A binder for this site on the TrfB transcriptional repressor protein domain-containing protein from Variovorax faces a mixed chemical problem. The surface is mostly helical, with leucine, methionine and valine side chains lying among arginines and acids. Covering the greasy patches means also accommodating the charges beside them.

The target sequence: MTRSEFNALSKRARLRATLSRDAAYMVLVGGVRPGIAAREVGTTPQALTNTLRKLRDAMKESTAHSRTHAAADHHVGS

The starting nanobody: QVQLVESGGGLVQAGGSLRLSCAASGFTVSDSYLYWYRQAPGKEREWVAAIRDSDSDTEYADSVKGRFTISRDNAKNTVYLQMNSLKPEDTAVYYCYVLNRRLYWGQGTQVTVSA

Computed backbone of the complex, before any changes:
């Protein structure tokens, strides 16, 4: 993923400018392992996991093929 | 081949000002997320400031808001931290960090604020 794509996705997911968002950038743009990314920027693994989940859910909102896409915001069952 | 060289640290009295510089090579500062971190003796490293996709996309730690300003000069490929109204608790080694695909950092520059 490019830096510009990450910024657009982060805005769509309404992420605040935080260290966990920057660690997610390292993972998704930089290909860094999550545990390493969290440690390097100074956030917790849990905060990074939550941030990555929000970004993944935002990416899936535009996909229309599987019935597994619905949720509270992102999945309703199937 | 990413290199970061911090400078501008020193001894200053409380209430004084310093400007830290971070000269970068091996990447373009305008295309990167850039940070200042600091570490006081015996303490964990603390994030201070970030500048991300635009010169207005800045963020600061609560302890430095209104006193510190991060900026960059794309022509000089250099990142700055303007530190005003310095306090003794700002005493630390200050590090410039670059996030391209990975996180890189320099050797640090010492800032000492005397009462």
């Amino acid at each position: 993923m490019t830096r510009s794509e990450f910024n657009a996705l982060s805005k769509r997911a309404r992420l605040r400018a935080t260290l966990s968002r920057d660690a997610a950038y390292m993972v998704l743009v930089g290909g860094v392992r999550p545990g390493i990314a969290a440690r390097e920027v100074g956030t917790t693994p849990q905060a990074l996991t939550n941030t990555l989940r929000k970004l993944r859910d935002a990416m899936k909102e535009s996909t229309a093929h599987s019935r597994t896409h619905a949720a509270a915001d992102h999945h309703v069952g199937s | 081949q990413v290199q970061l060289v911090e400078s501008g640290g020193g001894l200053v009295q409380a209430g004084g000002s310093l400007r830290l510089s971070c000269a970068a090579s091996g990447f373009t500062v305008s295309d990167s997320y850039l940070y200042w971190y600091r570490q006081a003796p015996g303490k964990e490293r603390e994030w201070v400031a970030a500048i991300r996709d635009s010169d207005s996309d800045t963020e600061y730690a609560d302890s430095v808001k209104g006193r510190f300003t991060i900026s960059r000069d794309n022509a000089k490929n250099t990142v700055y931290l303007q530190m005003n109204s310095l306090k003794p608790e700002d005493t630390a080694v200050y590090y410039c960090y670059v996030l391209n695909r990975r996180l890189y950092w320099g050797q640090g520059t010492q800032v000492t604020v005397s009462a």

Residues are numbered sequentially along each chain, not by an antibody scheme. All structures and binding effects here are model predictions, and none is an experimental finding. Each step mutates the template, meaning the best design so far.

## Step 1: Y33R

In CDR1, the binder's Tyr33 packs against target Arg3 and Tyr25 and hydrogen bonds to Asn7. With Y33R, the nanobody is predicted to bind worse. No reliable pose emerges, but trading an aromatic ring for a positive charge near the target's Arg3 is a plausible cause.

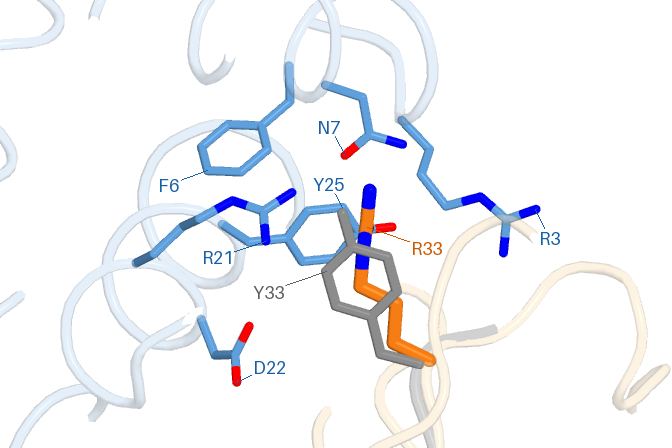
Y33R overlaid on the template's pose near target Arg3, Asn7 and Tyr25, with the old side chain gray, the new one orange and target residues blue. The close-ups each come from a single predicted structure, whose polar contacts are dashed; only those that persist from model to model count as bonds in the text.

## Step 2: S32H and R52P

S32H changes a CDR1 serine that only grazes target Arg3. R52P replaces a CDR2 arginine that packs on target Ala17 and forms a salt bridge with Asp22, despite the like charge of nearby Arg21.

The pair is predicted to be deleterious, and its placement is uncertain. Proline cannot make the salt bridge and may distort the loop, though the histidine could also contribute.

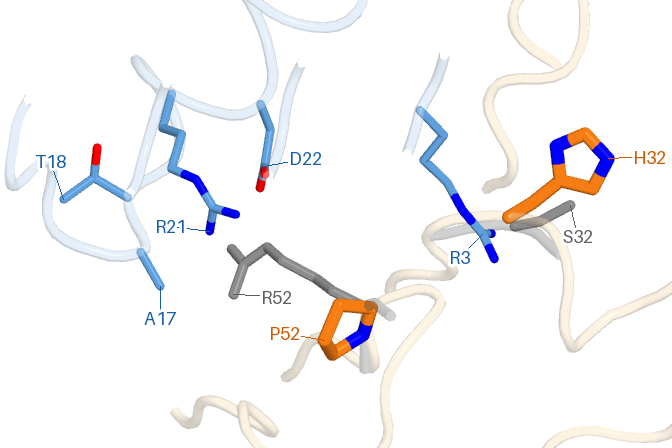
S32H and R52P overlaid on the template's pose, with target Arg3, Ala17, Arg21 and Asp22.

## Step 3: Y35S

The binder's Tyr35, in CDR1, both packs on target Asp22 and hydrogen bonds to it. Y35S is predicted to bind worse, with no dependable pose. Serine keeps a hydroxyl but is probably too short to fill the ring's space.

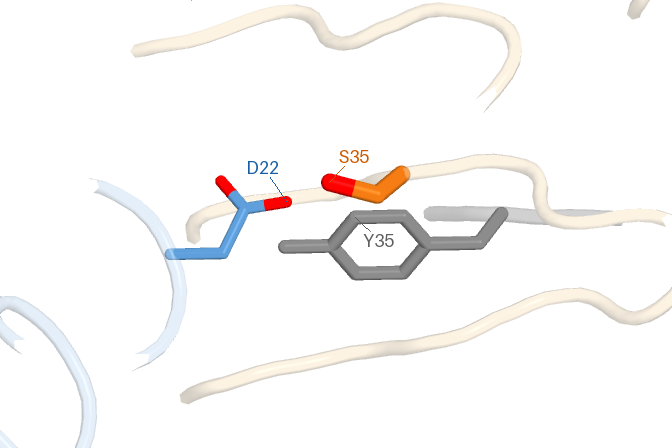
Y35S beside target Asp22.

## Step 4: L99M and L103R

Two CDR3 leucines change: Leu99 lies against target Asp22, Tyr25 and Met26, and Leu103 against Met26, Glu40 and Val41. Together, L99M and L103R are predicted to be neutral, so the template stays.

Met99 keeps the same partners, while Arg103 gains a salt bridge to Glu40 and gives up Val41. Elsewhere, binder Tyr37 packs on Val41 and Tyr97 hydrogen bonds to Glu40, but Tyr33 loses Arg3 and Asn7. The gains and losses appear to cancel.

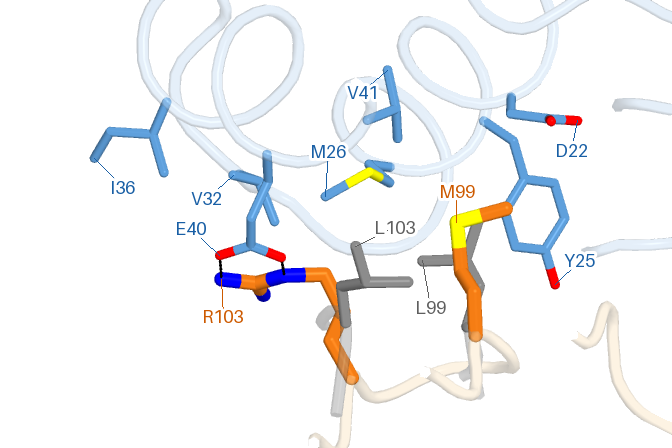
L99M and L103R with target Asp22, Tyr25, Met26, Glu40 and Val41.

## Step 5: Y35F

Y35F removes the hydroxyl from the binder tyrosine that packs on and hydrogen bonds to target Asp22. The variant is predicted to bind better and becomes the template.

Phe35 packs on both Leu19 and Asp22. A nonpolar ring probably suits the leucine, while binder Arg52 still supplies a partner for the acid. Other contacts shift too: binder Tyr37, Arg52 and Trp105 gain packing on target Val41, Thr18 and Glu40, respectively. Binder Tyr33 comes off Arg3, and both it and Asp53 lose their hydrogen bonds to Asn7.

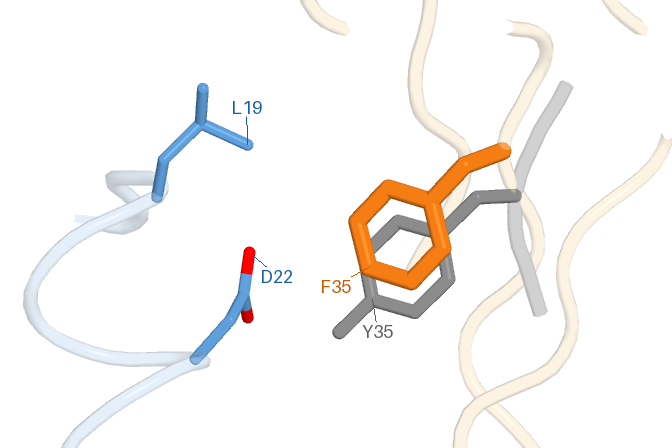
Y35F with target Leu19 and Asp22.

## Step 6: R52H and Y97V

Binder Arg52 now packs on target Ala17 and Thr18, hydrogen bonds to the Ala17 backbone and pairs with Asp22. Tyr97, in CDR3, just brushes Glu40. Combining R52H with Y97V is predicted to be strongly deleterious.

The variant cannot be placed with confidence. Histidine is shorter than arginine and mostly uncharged, making the salt bridge a likely casualty, but the valine's share is unknown.

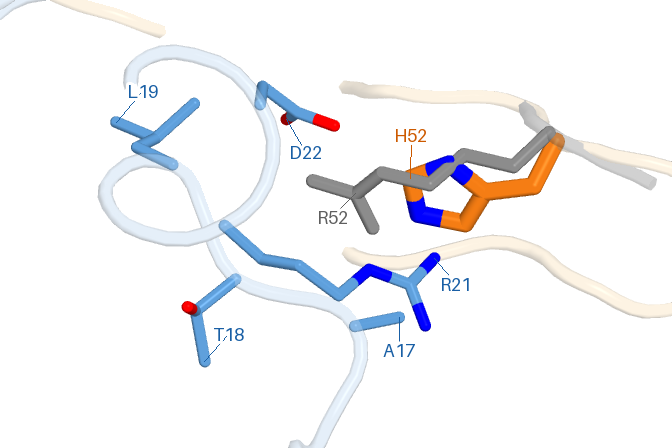
R52H overlaid on the template's pose near target Ala17, Thr18 and Asp22.

## Step 7: D31W and F35H

Asp31, in CDR1, hydrogen bonds through its backbone to target Arg3, and binder Phe35 rests on Leu19 and Asp22. With D31W and F35H, the design is predicted to bind much worse and has no trustworthy pose. A polar ring may suit Leu19 poorly, or the bulky tryptophan may disturb CDR1.

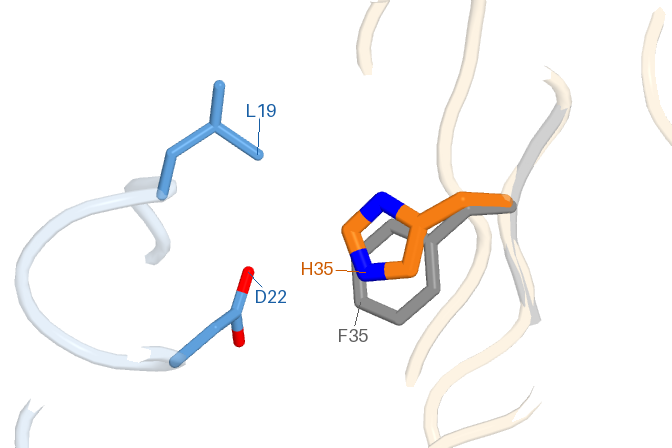
F35H overlaid on the template's pose beside target Leu19 and Asp22.

## Step 8: F35W and R52D

F35W enlarges the binder ring that covers target Leu19 and Asp22, while R52D reverses the charge of Asp22's salt-bridge partner. The combination is predicted to be highly deleterious, leaving the pose unresolved. Repulsion between two aspartates and crowding by tryptophan are both reasonable suspects.

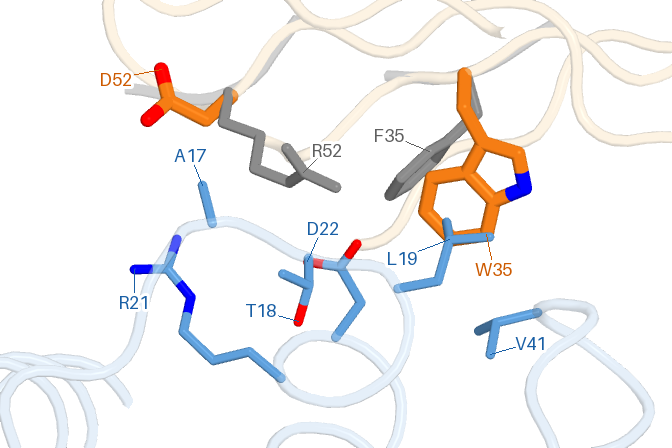
F35W and R52D overlaid on the template's pose, with target Ala17, Leu19 and Asp22.

## Step 9: E59D

Glu59, in CDR2, makes only glancing contact with target Ala17 and Thr18. Shortening it by one carbon with E59D is predicted to be beneficial, and the mutation is carried forward. Asp59 keeps the charge and just a faint touch on Ala17, so the contacts do not explain the gain.

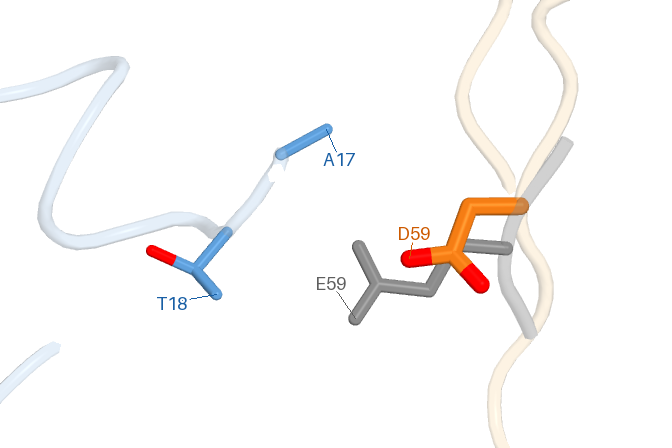
E59D near target Ala17 and Thr18.

## Step 10: D31W and L103F

D31W replaces the binder residue whose backbone bonds to target Arg3, and L103F replaces the leucine lying on Met26, Glu40 and Val41. This variant is predicted to bind far worse, with no convincing pose. Phenylalanine may be too bulky here, but D31W is shared with step 7 and could account for both results.

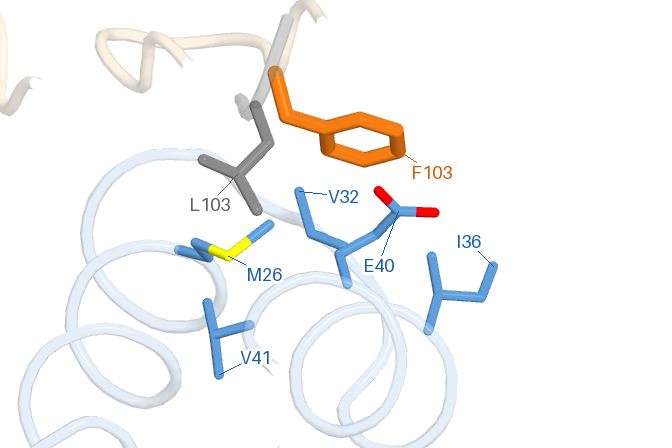
L103F with target Met26, Glu40 and Val41.

## Step 11: R102V

Arg102, in CDR3, has only a marginal contact with target Val32. R102V is predicted to be strongly deleterious, and the complex is no longer well defined. So small a contact hardly explains it. The arginine may support the loop's shape or offer useful charge near the target's Glu40.

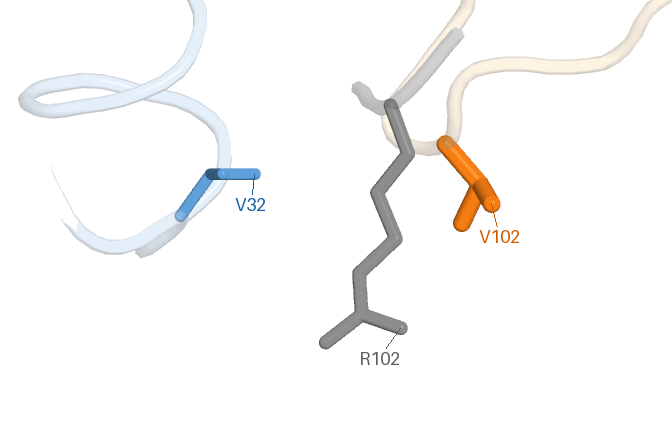
R102V overlaid on the template's pose near target Val32.

## Step 12: R52N

In the current template, binder Arg52 packs on target Ala17 and bridges to Asp22, close to Arg21. R52N is predicted to bind much worse, and no firm pose is found.

Here position 52 changes alone. Asparagine can hydrogen bond but lacks arginine's reach and charge, which suggests that these matter. The earlier proline, histidine and aspartate variants fit that reading.

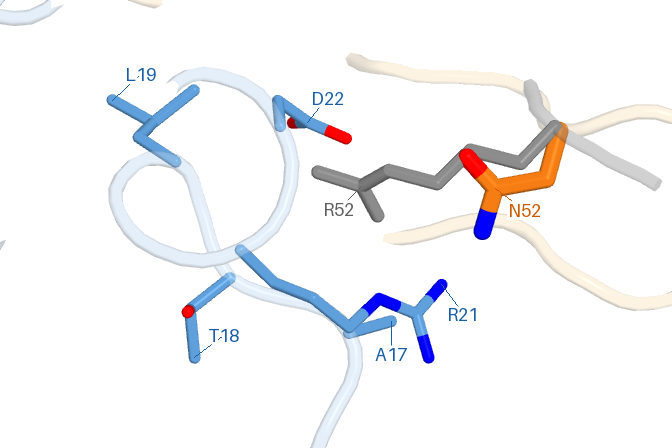
R52N overlaid on the template's pose, with target Ala17, Arg21 and Asp22.

## Step 13: D53H and L103R

Asp53, in CDR2, forms a salt bridge with target Arg3, while binder Leu103 covers Met26, Glu40 and Val41. D53H with L103R is predicted to be highly deleterious, with no reliable placement. Since L103R was tolerated in step 4, suspicion leans toward the loss of Asp53, although that step had a different template and companion mutation.

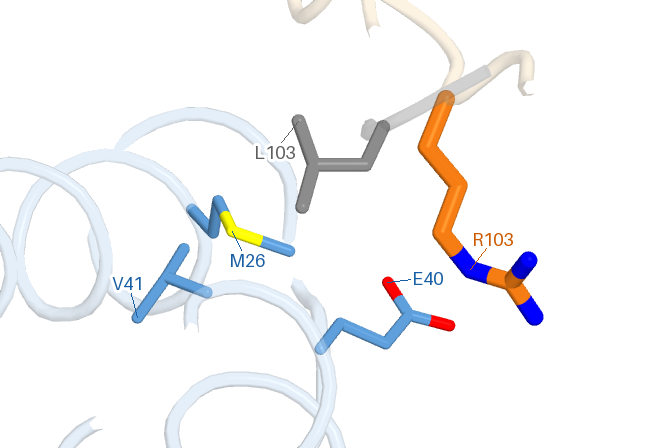
L103R overlaid on the template's pose beside target Met26, Glu40 and Val41.

## Step 14: Y97S and N100D

In CDR3, Tyr97 scarcely reaches target Glu40 and Asn100 has no consistent target contact. With Y97S and N100D, the nanobody is predicted to bind better, and both mutations enter the template.

Neither new residue touches the target steadily, but binder Arg102 now forms a salt bridge with Glu40. The pair may help indirectly by repositioning the loop, and neither mutation can be credited alone.

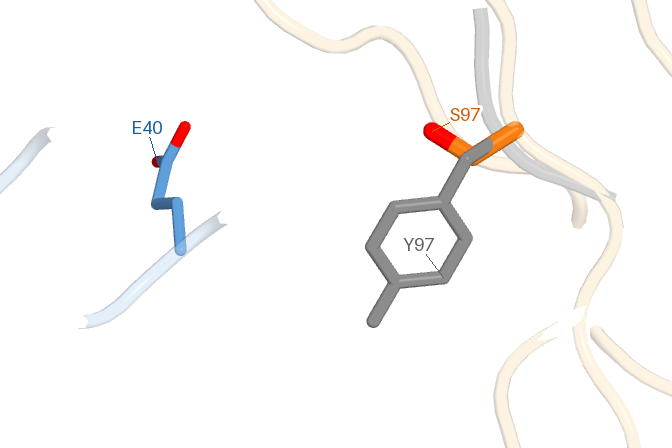
Y97S near target Glu40.

## Step 15: R101Q and R102P

R101Q replaces a CDR3 arginine that packs on target Val29, and R102P replaces its neighbor, the partner of Glu40. The double mutant is predicted to bind far worse and lacks a credible pose. Removing two positive charges while constraining the backbone may be more than this loop tolerates.

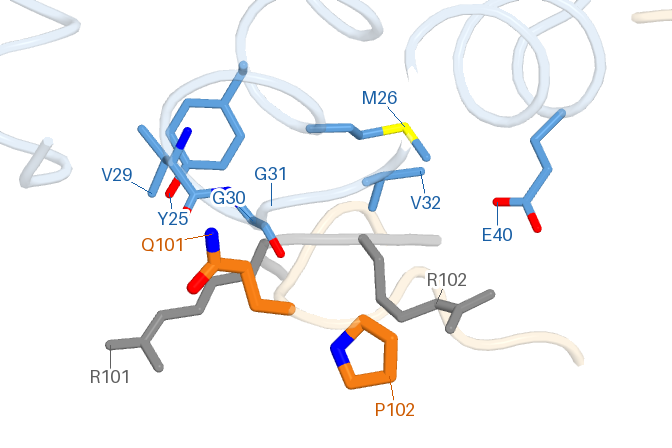
R101Q and R102P overlaid on the template's pose, with target Val29, Val32 and Glu40.

## Step 16: R102P

R102P now changes only the binder arginine that pairs with target Glu40. It too is predicted to be strongly deleterious, again without a settled pose. Proline is therefore enough for a large loss, leaving R101Q's effect unknown. Because valine also fared badly here, the missing arginine probably matters beyond any backbone strain.

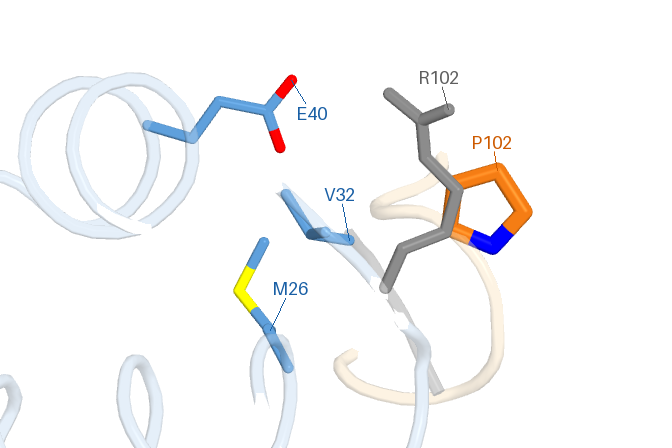
R102P overlaid on the template's pose near target Met26, Val32 and Glu40.

## Step 17: Y33E

Binder Tyr33 now hydrogen bonds to target Arg21. Y33E is predicted to bind much worse, and its pose is uncertain. Glutamate could in principle pair with Arg21, but Asp22 is nearby too. With both charges unfavorable at position 33, the neutral ring's shape may be what counts.

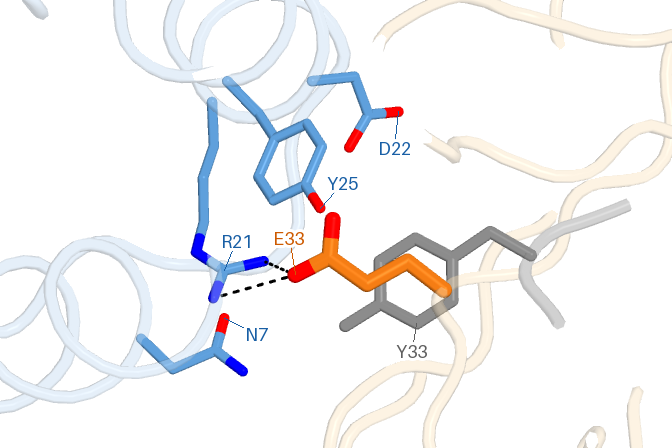
Y33E overlaid on the template's pose, with target Arg21, Asp22 and Tyr25.

## What this target wants

The best design comes from step 14 and carries Y35F, E59D, Y97S and N100D. It is predicted to bind far better than the starting nanobody, with a confidently modelled interface.

Its sequence: QVQLVESGGGLVQAGGSLRLSCAASGFTVSDSYLFWYRQAPGKEREWVAAIRDSDSDTDYADSVKGRFTISRDNAKNTVYLQMNSLKPEDTAVYYCSVLDRRLYWGQGTQVTVSA

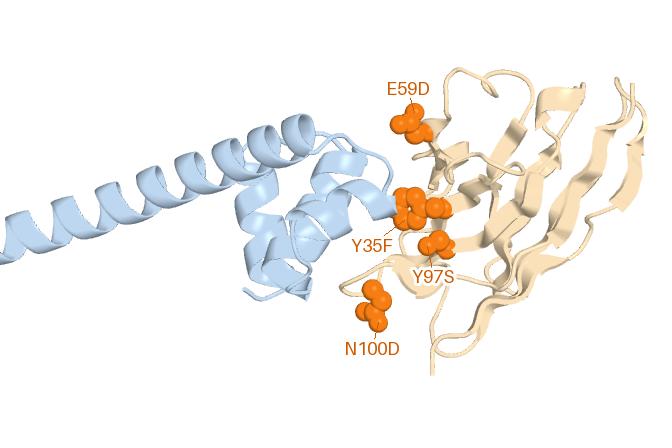
The final complex, with the target pale blue, the binder pale orange and side chains that differ from the start as orange spheres.

The predictions favor nonpolar packing flanked by charge pairs. On the binder, Phe35 and framework Trp47 cover target Leu19, Leu99 lies on Asp22, Tyr25 and Met26, and Leu103 on Met26, Glu40 and Val41. Framework Tyr37 packs on Val41 and bonds to its backbone, while Arg101 rests on Val29. Phenylalanine is the best side chain tried at position 35.

For polar contacts, the models favor long, positive arginines at binder positions 52 and 102, facing target Asp22 and Glu40, and tyrosine at 33, bonding to Arg21. Away from the main contacts, they prefer Asp59 and the Ser97 and Asp100 pair.

The predictions argue against replacing Arg52 or Arg102, charging position 33 or shrinking position 35 to serine. Tryptophan at 31 and histidine at 53 also look risky, though both appear only alongside other mutations.